Minibinder design against a GIY-YIG domain-containing protein

Target sequence: MKGVYILRIFLDRDKRIRIGSLDTIDFKKGLYAYVGSAMGGLEQRIGRHLRKNKKMHWHIDYLLGKAEIIKVLVRETNSKSEECTAAAELKKSGGAPVYGFGCSDCKCKSHLFYFKSLSMMKIDNYRLLKL

Starting binder sequence: SKKERAAAFKKEYGKLLRKEARAYMRENGMEVDEKLIDRVIDAIANYFADPGTDLDPEDNAEVQVEYYVRKLQ

Co-folded model of the target and the binder:
Amino acid sequence: MKGVYILRIFLDRDKRIRIGSLDTIDFKKGLYAYVGSAMGGLEQRIGRHLRKNKKMHWHIDYLLGKAEIIKVLVRETNSKSEECTAAAELKKSGGAPVYGFGCSDCKCKSHLFYFKSLSMMKIDNYRLLKL
Amino acid sequence: SKKERAAAFKKEYGKLLRKEARAYMRENGMEVDEKLIDRVIDAIANYFADPGTDLDPEDNAEVQVEYYVRKLQ
Repeated sequence: MKGVYILRIFLDRDKRIRIGSLDTIDFKKGLYAYVGSAMGGLEQRIGRHLRKNKKMHWHIDYLLGKAEIIKVLVRETNSKSEECTAAAELKKSGGAPVYGFGCSDCKCKSHLFYFKSLSMMKIDNYRLLKL
Repeated sequence: SKKERAAAFKKEYGKLLRKEARAYMRENGMEVDEKLIDRVIDAIANYFADPGTDLDPEDNAEVQVEYYVRKLQ
């Protein structure tokens, strides 16, 4: 199953976290939404994100060392471009971008967004993935 | 003080949070544990009592409850 996914992430206190090549970023406590794609398989990619003990490879790996995934949303698609479409929708919904996060291979400003409230994190055409 | 802010928070939001915690436990097949809920409400109150926290407790209740129930059980 190929597609795009959104990780809803909770950080329980303000933390300074080194995010690979982005160096140290000051993260406010609260809610984050991360957008990724898994053209090789949604279940395998998401399973990897849920594991705590793994080699740090992506920006998101560093954040997930300090924060918890609360929910996973998925959309089945063969189009990798839907990843940037989802990022744009989250920004339009009021997400504050963490600039440069998760977007080294695309023209999006970010694939990670901070939200002050859960109600702002709504996105159309995604379903809750039962874990 | 943080302690005073946490107490004020519980006075204002405690009933909402207890309702949310009971609902979460029932939806997830857990026995409702009021002592655990007391600890969850304390943790949430401390989260919102930090100086400079500019978040809406009602809008964040569902995530807070889920996180702290999982963390503290």

All structures and binding outcomes described here were computed predictions, not measurements.

1. The first change to the starting baseline was E66A, in helix 3, where the glutamate lay against target I70 and formed a salt bridge with target K71. Computed against the baseline, E66A was negative for binding. Alanine only grazed I70, and binder E62 took up the bridge to target K71. That substitute apparently did not make up for the longer, charged side chain, and E66 stayed.

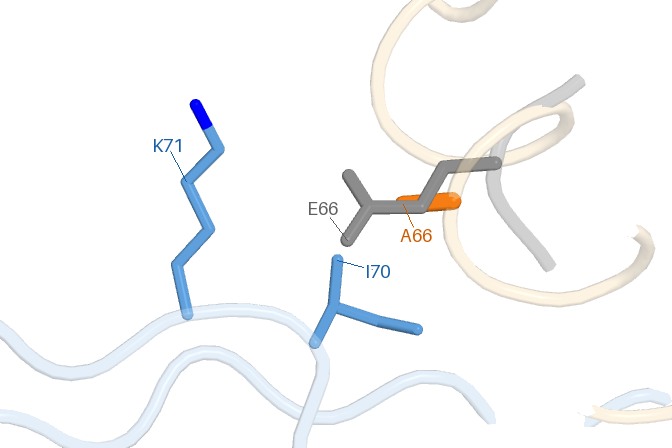
E66A beside target I70 and K71, with the old side chain in gray, the new one in orange and target residues in blue. Dashes in these pictures mark polar contacts in a single prediction; the text counts only contacts that most of the models share.

2. L55K replaced a loop leucine that rested on target K116. The variant showed reduced predicted binding and was dropped. The lysine hydrogen-bonded to target Y114 and the backbone of target K29, while binder Y47 lost its bond to the backbone of target G30. That loss, or a positive charge placed among target lysines, may have outweighed the new bonds.

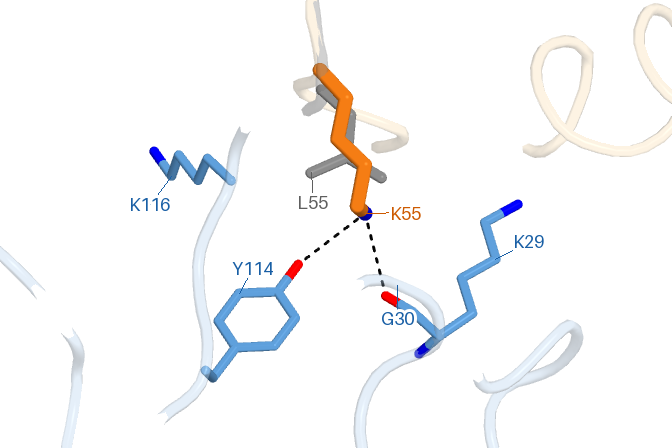
L55K with target K29, G30, Y114 and K116.

3. This step combined Y47H, T53Q and L55W. Y47, in helix 2, contacted target F10, D12 and K29, and hydrogen-bonded to K29 and G30. In the loop, T53 touched and hydrogen-bonded to target K29, and L55 met target K116. In this model, the changes appeared to leave the binder far worse at binding. No reliable pose emerged, so the loss could not be traced to any one change, and none was kept.

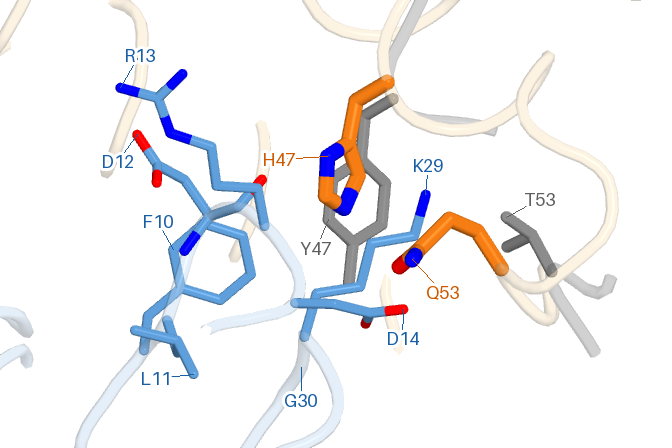
Y47H and T53Q, laid onto the earlier design's pose, with target F10, D12, K29 and G30.

4. D59N removed the charge from an aspartate that sat against target S117, early in helix 3. The binder bearing D59N was predicted to stick far less well than the baseline. Asparagine still touched S117, so the contacts did not explain the drop. The negative charge may have stabilized the start of the helix or complemented nearby target lysines. D59 stayed.

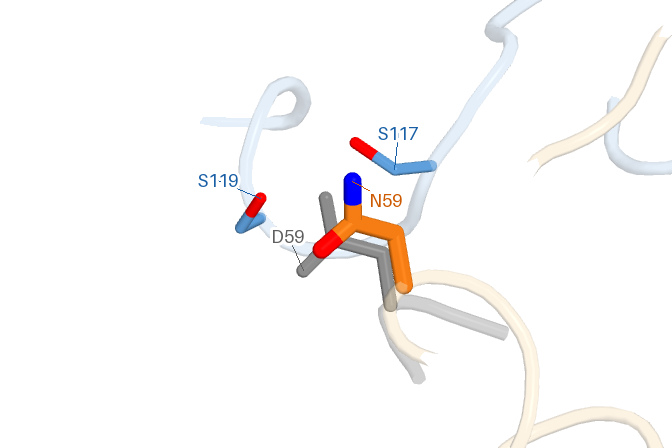
D59N with target S117 and S119.

5. T53D, D54W and K71Y came together. T53 hydrogen-bonded to target K29, loop residue D54 formed a salt bridge with target K116, and binder K71, in helix 3, formed one with target D12. Carrying these changes, the binder was predicted to bind far worse than the baseline. It could not be placed with confidence and was discarded. Trading charged partners for bulky aromatics was a plausible cause, though T53D could also have contributed.

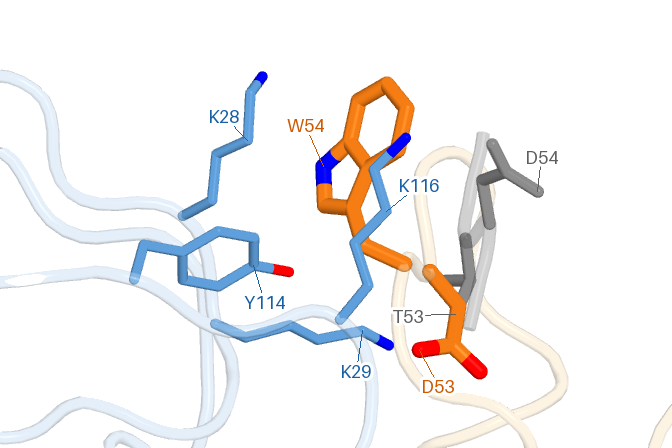
D54W and T53D with target K28, K29, Y114 and K116.

6. T53D was next made alone, replacing the threonine that leaned on and hydrogen-bonded to target K29. With this modification, predicted affinity fell. Aspartate made a salt bridge with K29, but binder Y47 lost its bond to the backbone of target G30. Threonine's close fit seemed to matter more than charge pairing, and it was retained.

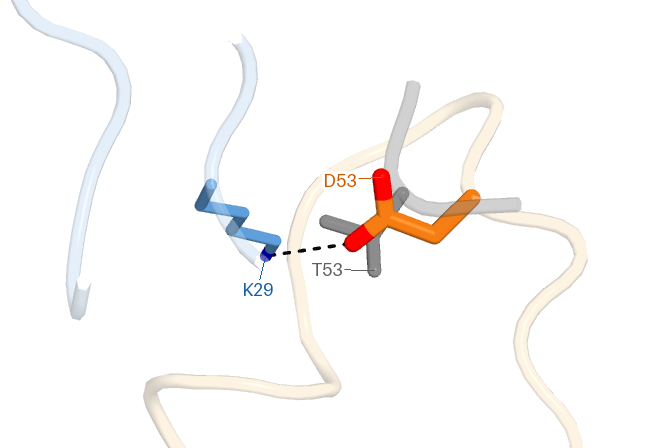
T53D with target K29.

7. This step made E31K, D54E and N60T. Binder E31, in a loop, had no lasting target contact, D54 paired with target K116, and N60, in helix 3, hydrogen-bonded to that lysine's backbone. Computed against the baseline, the combination was positive for binding. K31 remained unengaged, E54 formed a salt bridge with target K28, and T60 brushed target L31 and L118. Binder L55 also gained contact with L31, while D59 settled against L118 and bonded to its backbone. The loop and helix may have seated more snugly, but no single change could be credited. All three entered the baseline.

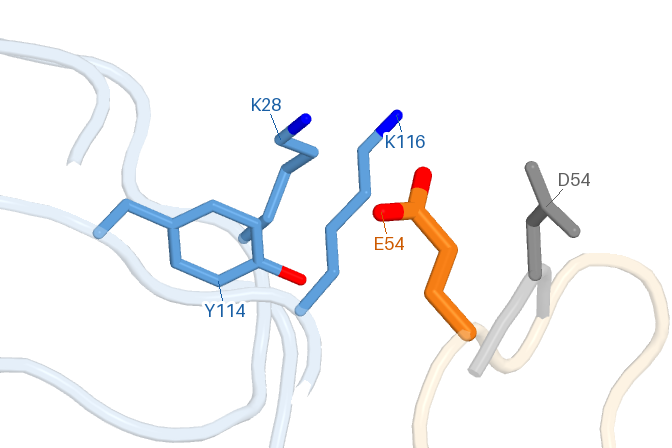
D54E with target K28, Y114 and K116.

8. D50Y replaced a loop aspartate that formed a salt bridge with target K29. The variant showed reduced binding in the prediction. Tyrosine made only glancing contact with K29, which suggested that the ring offered little in exchange for the charge pair. D50 stayed.

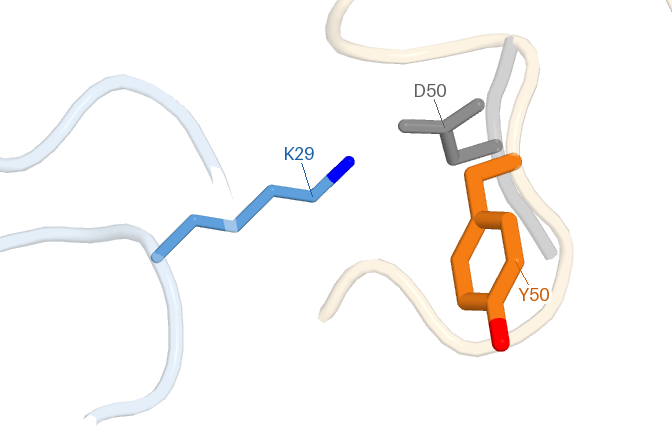
D50Y with target K29.

9. Y47R, D59W and Q64I were combined. Y47 lay against target F10, D12 and K29, D59 engaged target S117 and L118, and Q64, in helix 3, touched F10. In this model, the changes appeared to leave the binder much worse at binding. The pose was too uncertain to read, and the set was dropped. Losing the charge at 59 may have mattered, as in step 4, but the effects were not separable.

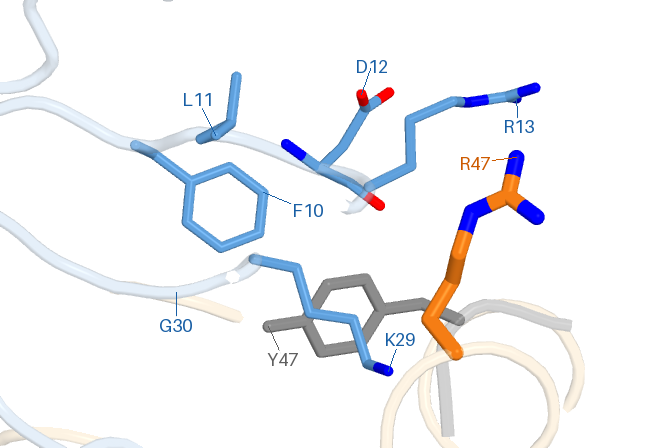
Y47R with target F10, D12, K29 and G30.

10. T53D was repeated on the updated baseline, where threonine still touched and hydrogen-bonded to target K29. The binder bearing T53D was predicted to stick far less well than the baseline. This time aspartate held no stable target contact, reinforcing the inference that a negative charge could not replace threonine's fit. T53 stayed.

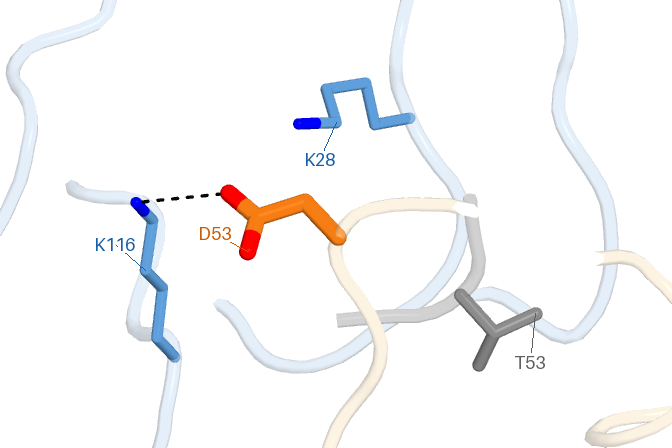
T53D, with the old binder laid onto the new pose, beside target K28 and K116.

11. This step made T53Q, D59M and V63E. T53 engaged target K29, D59 met target S117 and L118, and V63, in helix 3, nestled among target F10, L31, I70 and L118. Carrying these changes, the binder was predicted to bind far worse than the baseline. No dependable pose was found, and the set was rejected. A glutamate facing that hydrophobic patch was probably costly, although other substitutions at 53 and 59 had already been harmful alone.

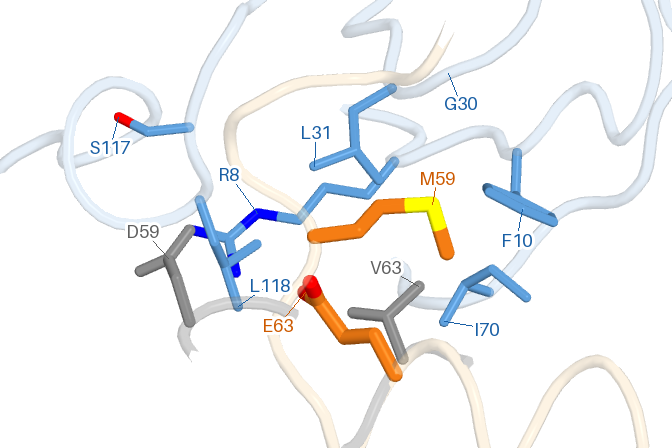
V63E and D59M, laid onto the earlier design's pose, with target F10, L31, I70, S117 and L118.

12. Y67E replaced a helix 3 tyrosine that lay across target F10, D12, E68 and I70 and hydrogen-bonded to D12. With this modification, computed affinity fell sharply. The binder's placement became uncertain. Likely reasons were the missing ring and a negative charge beside the target's acidic D12 and E68. Y67 stayed.

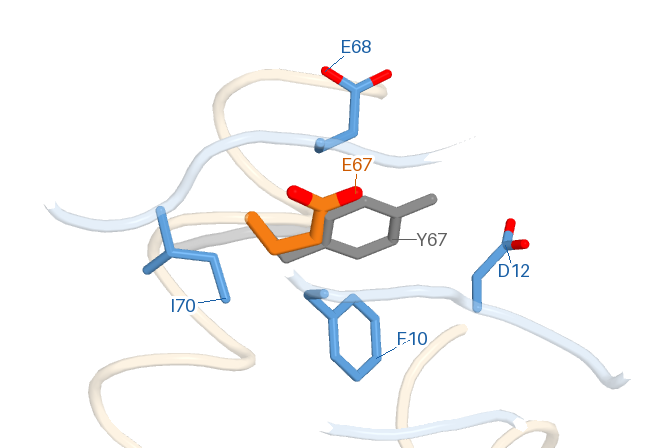
Y67E with target F10, D12, E68 and I70.

13. T53Y put an aromatic ring in place of the threonine bonded to target K29. Computed against the baseline, it was strongly negative for binding. Tyrosine found no lasting target contact and was not kept. Like aspartate, it seemed unable to reproduce the fit of a small, branched side chain bearing a hydroxyl.

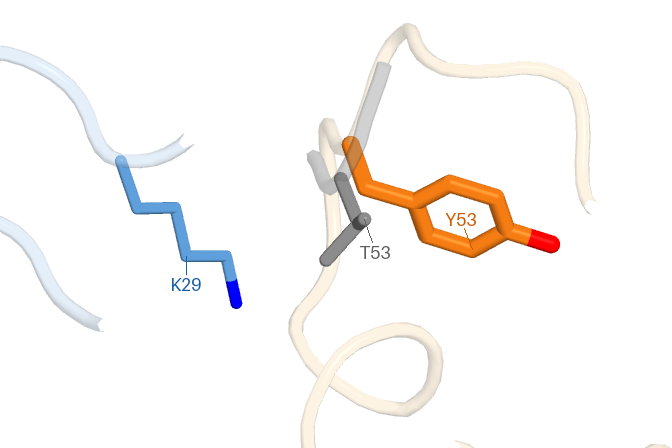
T53Y with target K29.

14. E54D, Y68F and K71Y came together. E54 paired with target K28, binder Y68 in helix 3 skimmed target F10 and D12, and binder K71 formed a salt bridge with D12. The variant showed greatly reduced predicted binding and was dropped. D54 kept the K28 bridge and touched target K116, and binder D59 gained a hydrogen bond to target S119, but neither F68 nor Y71 held a target contact. Losing the D12 bridge was a plausible cause, though K71Y was not tested alone.

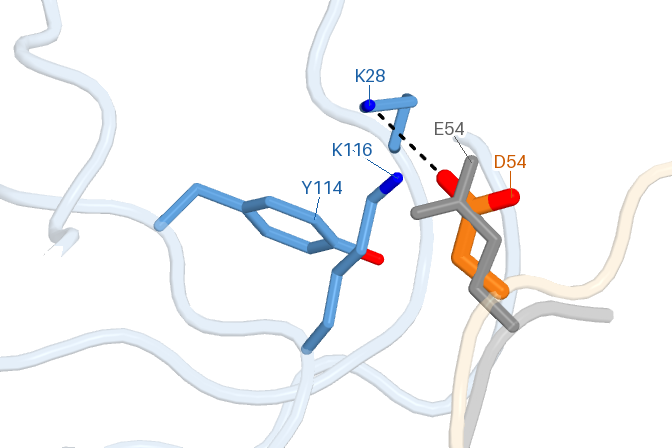
E54D with target K28, Y114 and K116.

15. Y47F removed the hydroxyl from the ring resting on target F10, D12 and K29. In this model, the change appeared to leave the binder better at binding. Phenylalanine preserved those contacts and the backbone hydrogen bond to K29, while binder D59 gained bonds to the backbone and side chain of target S119. The tyrosine's earlier bond to target G30 was already absent from the baseline, so its hydroxyl may have been shedding water without gaining a partner. F47 was carried forward.

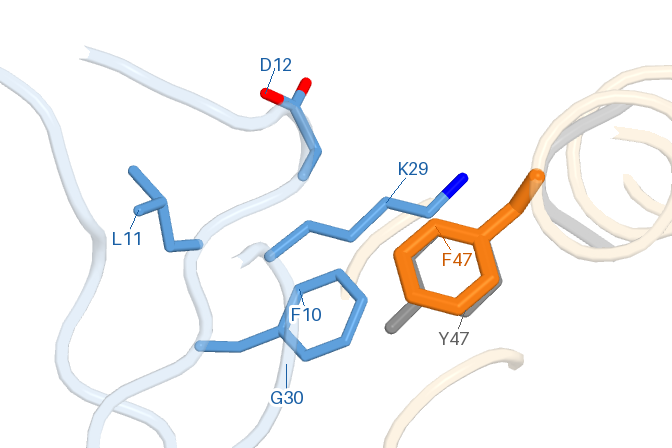
Y47F with target F10, D12, K29 and G30.

16. L16S changed a helix 1 leucine that made no persistent contact with the target. The binder bearing L16S was predicted to stick about as well as the baseline. Serine was equally unengaged, consistent with a position outside the interface. The baseline kept L16.

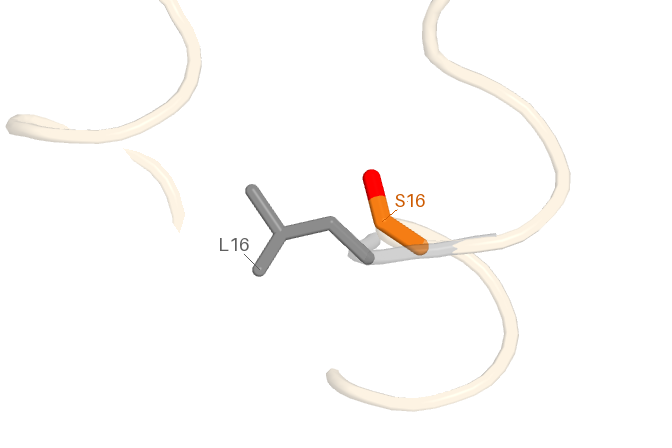
L16S, with no target residue close enough to be drawn.

17. Y67V shortened the side chain that spanned target F10, D12, E68 and I70. Carrying Y67V, the binder was predicted to bind worse than the baseline. Valine reached only F10, and the hydrogen bond to D12 disappeared. Binder E54 also lost contact with target K116, and D59 lost its bonds to target S119. Together with step 12, this suggested that the site favored tyrosine's reach and polar tip. Y67 stayed.

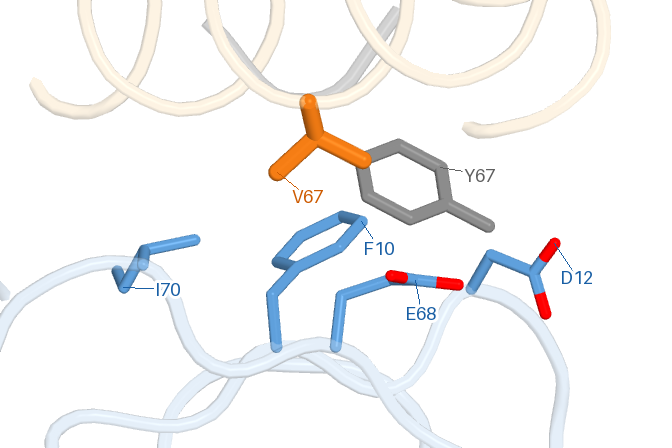
Y67V with target F10, D12, E68 and I70.

18. L55Q replaced the loop leucine, which now lay against target G30 and L31. With this modification, predicted affinity rose. Glutamine contacted target G30 and K116 and hydrogen-bonded to target Y114 and the backbones of L31 and F115. Binder D56 gained a backbone-to-backbone bond with target K116, while D59 and T60 came against target S119 and S117, respectively. A neutral amide can both donate and accept hydrogen bonds, which probably suited this site better than leucine or the lysine of step 2. Q55 entered the baseline.

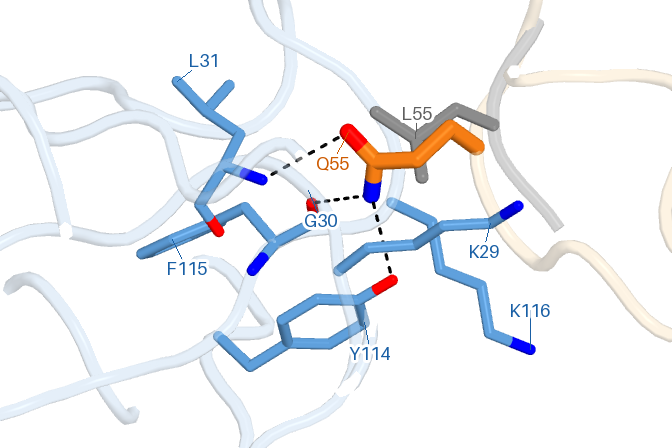
L55Q with target G30, L31, Y114, F115 and K116.

19. T60Y enlarged the helix 3 residue that rested on target S117. Computed against the baseline, it was negative for binding. Tyrosine reached target F10, G30, L31 and K116 and bonded to the backbones of L31 and F115. Binder Q55 lost those same bonds and its G30 contact, bonding instead to the backbone of target K29, while E54 gained a salt bridge with K116. The ring apparently displaced glutamine from a site it filled better, and T60 stayed.

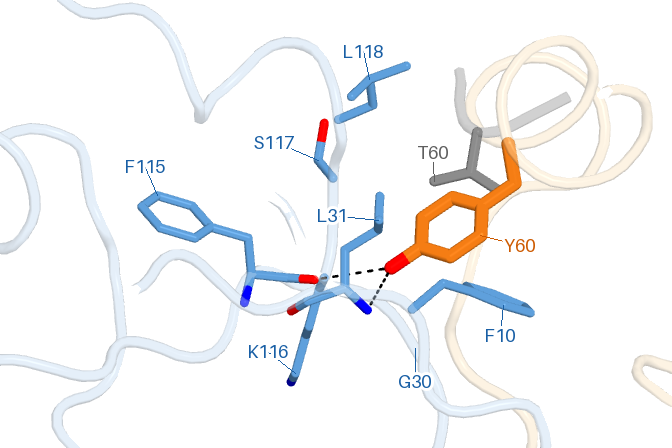
T60Y with target F10, G30, L31, F115 and K116.

The best design was the baseline from step 18, carrying E31K, Y47F, D54E, L55Q and N60T. It was predicted to bind far better than the starting design, and its interface was modelled with confidence.

Final binder sequence: SKKERAAAFKKEYGKLLRKEARAYMRENGMKVDEKLIDRVIDAIANFFADPGTEQDPEDTAEVQVEYYVRKLQ

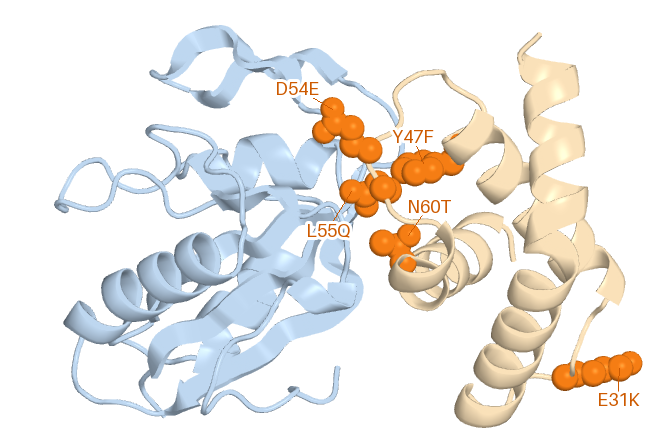
The final complex, with the target in pale blue, the binder in pale orange and side chains that differ from the start as orange spheres.

The predictions favored a binder that covered the target's hydrophobic patch of F10, L31, I70 and L118. A compact nonpolar V63 sat at its center, flanked by phenylalanine at 47 and tyrosine at 67, with further contacts from E62 and Q64. Complementary charges surrounded this core: binder D50, E54 and E66 paired with target K29, K28 and K71, respectively, and binder K71 paired with target D12. Binder R70 added a hydrogen bond to the backbone of target I69.

In the loop and at the start of helix 3, the predictions favored specific polar side chains: threonine at 53 against target K29, glutamine at 55 bonding to the target backbone, and aspartate at 59 beside target S117 to S119. They disfavored aspartate or tyrosine at 53, lysine at 55, neutralizing D59, removing the acids at 50 or 66, and losing the ring at 67. They also disfavored a bulky tyrosine at 60, whose new contacts came at the expense of Q55.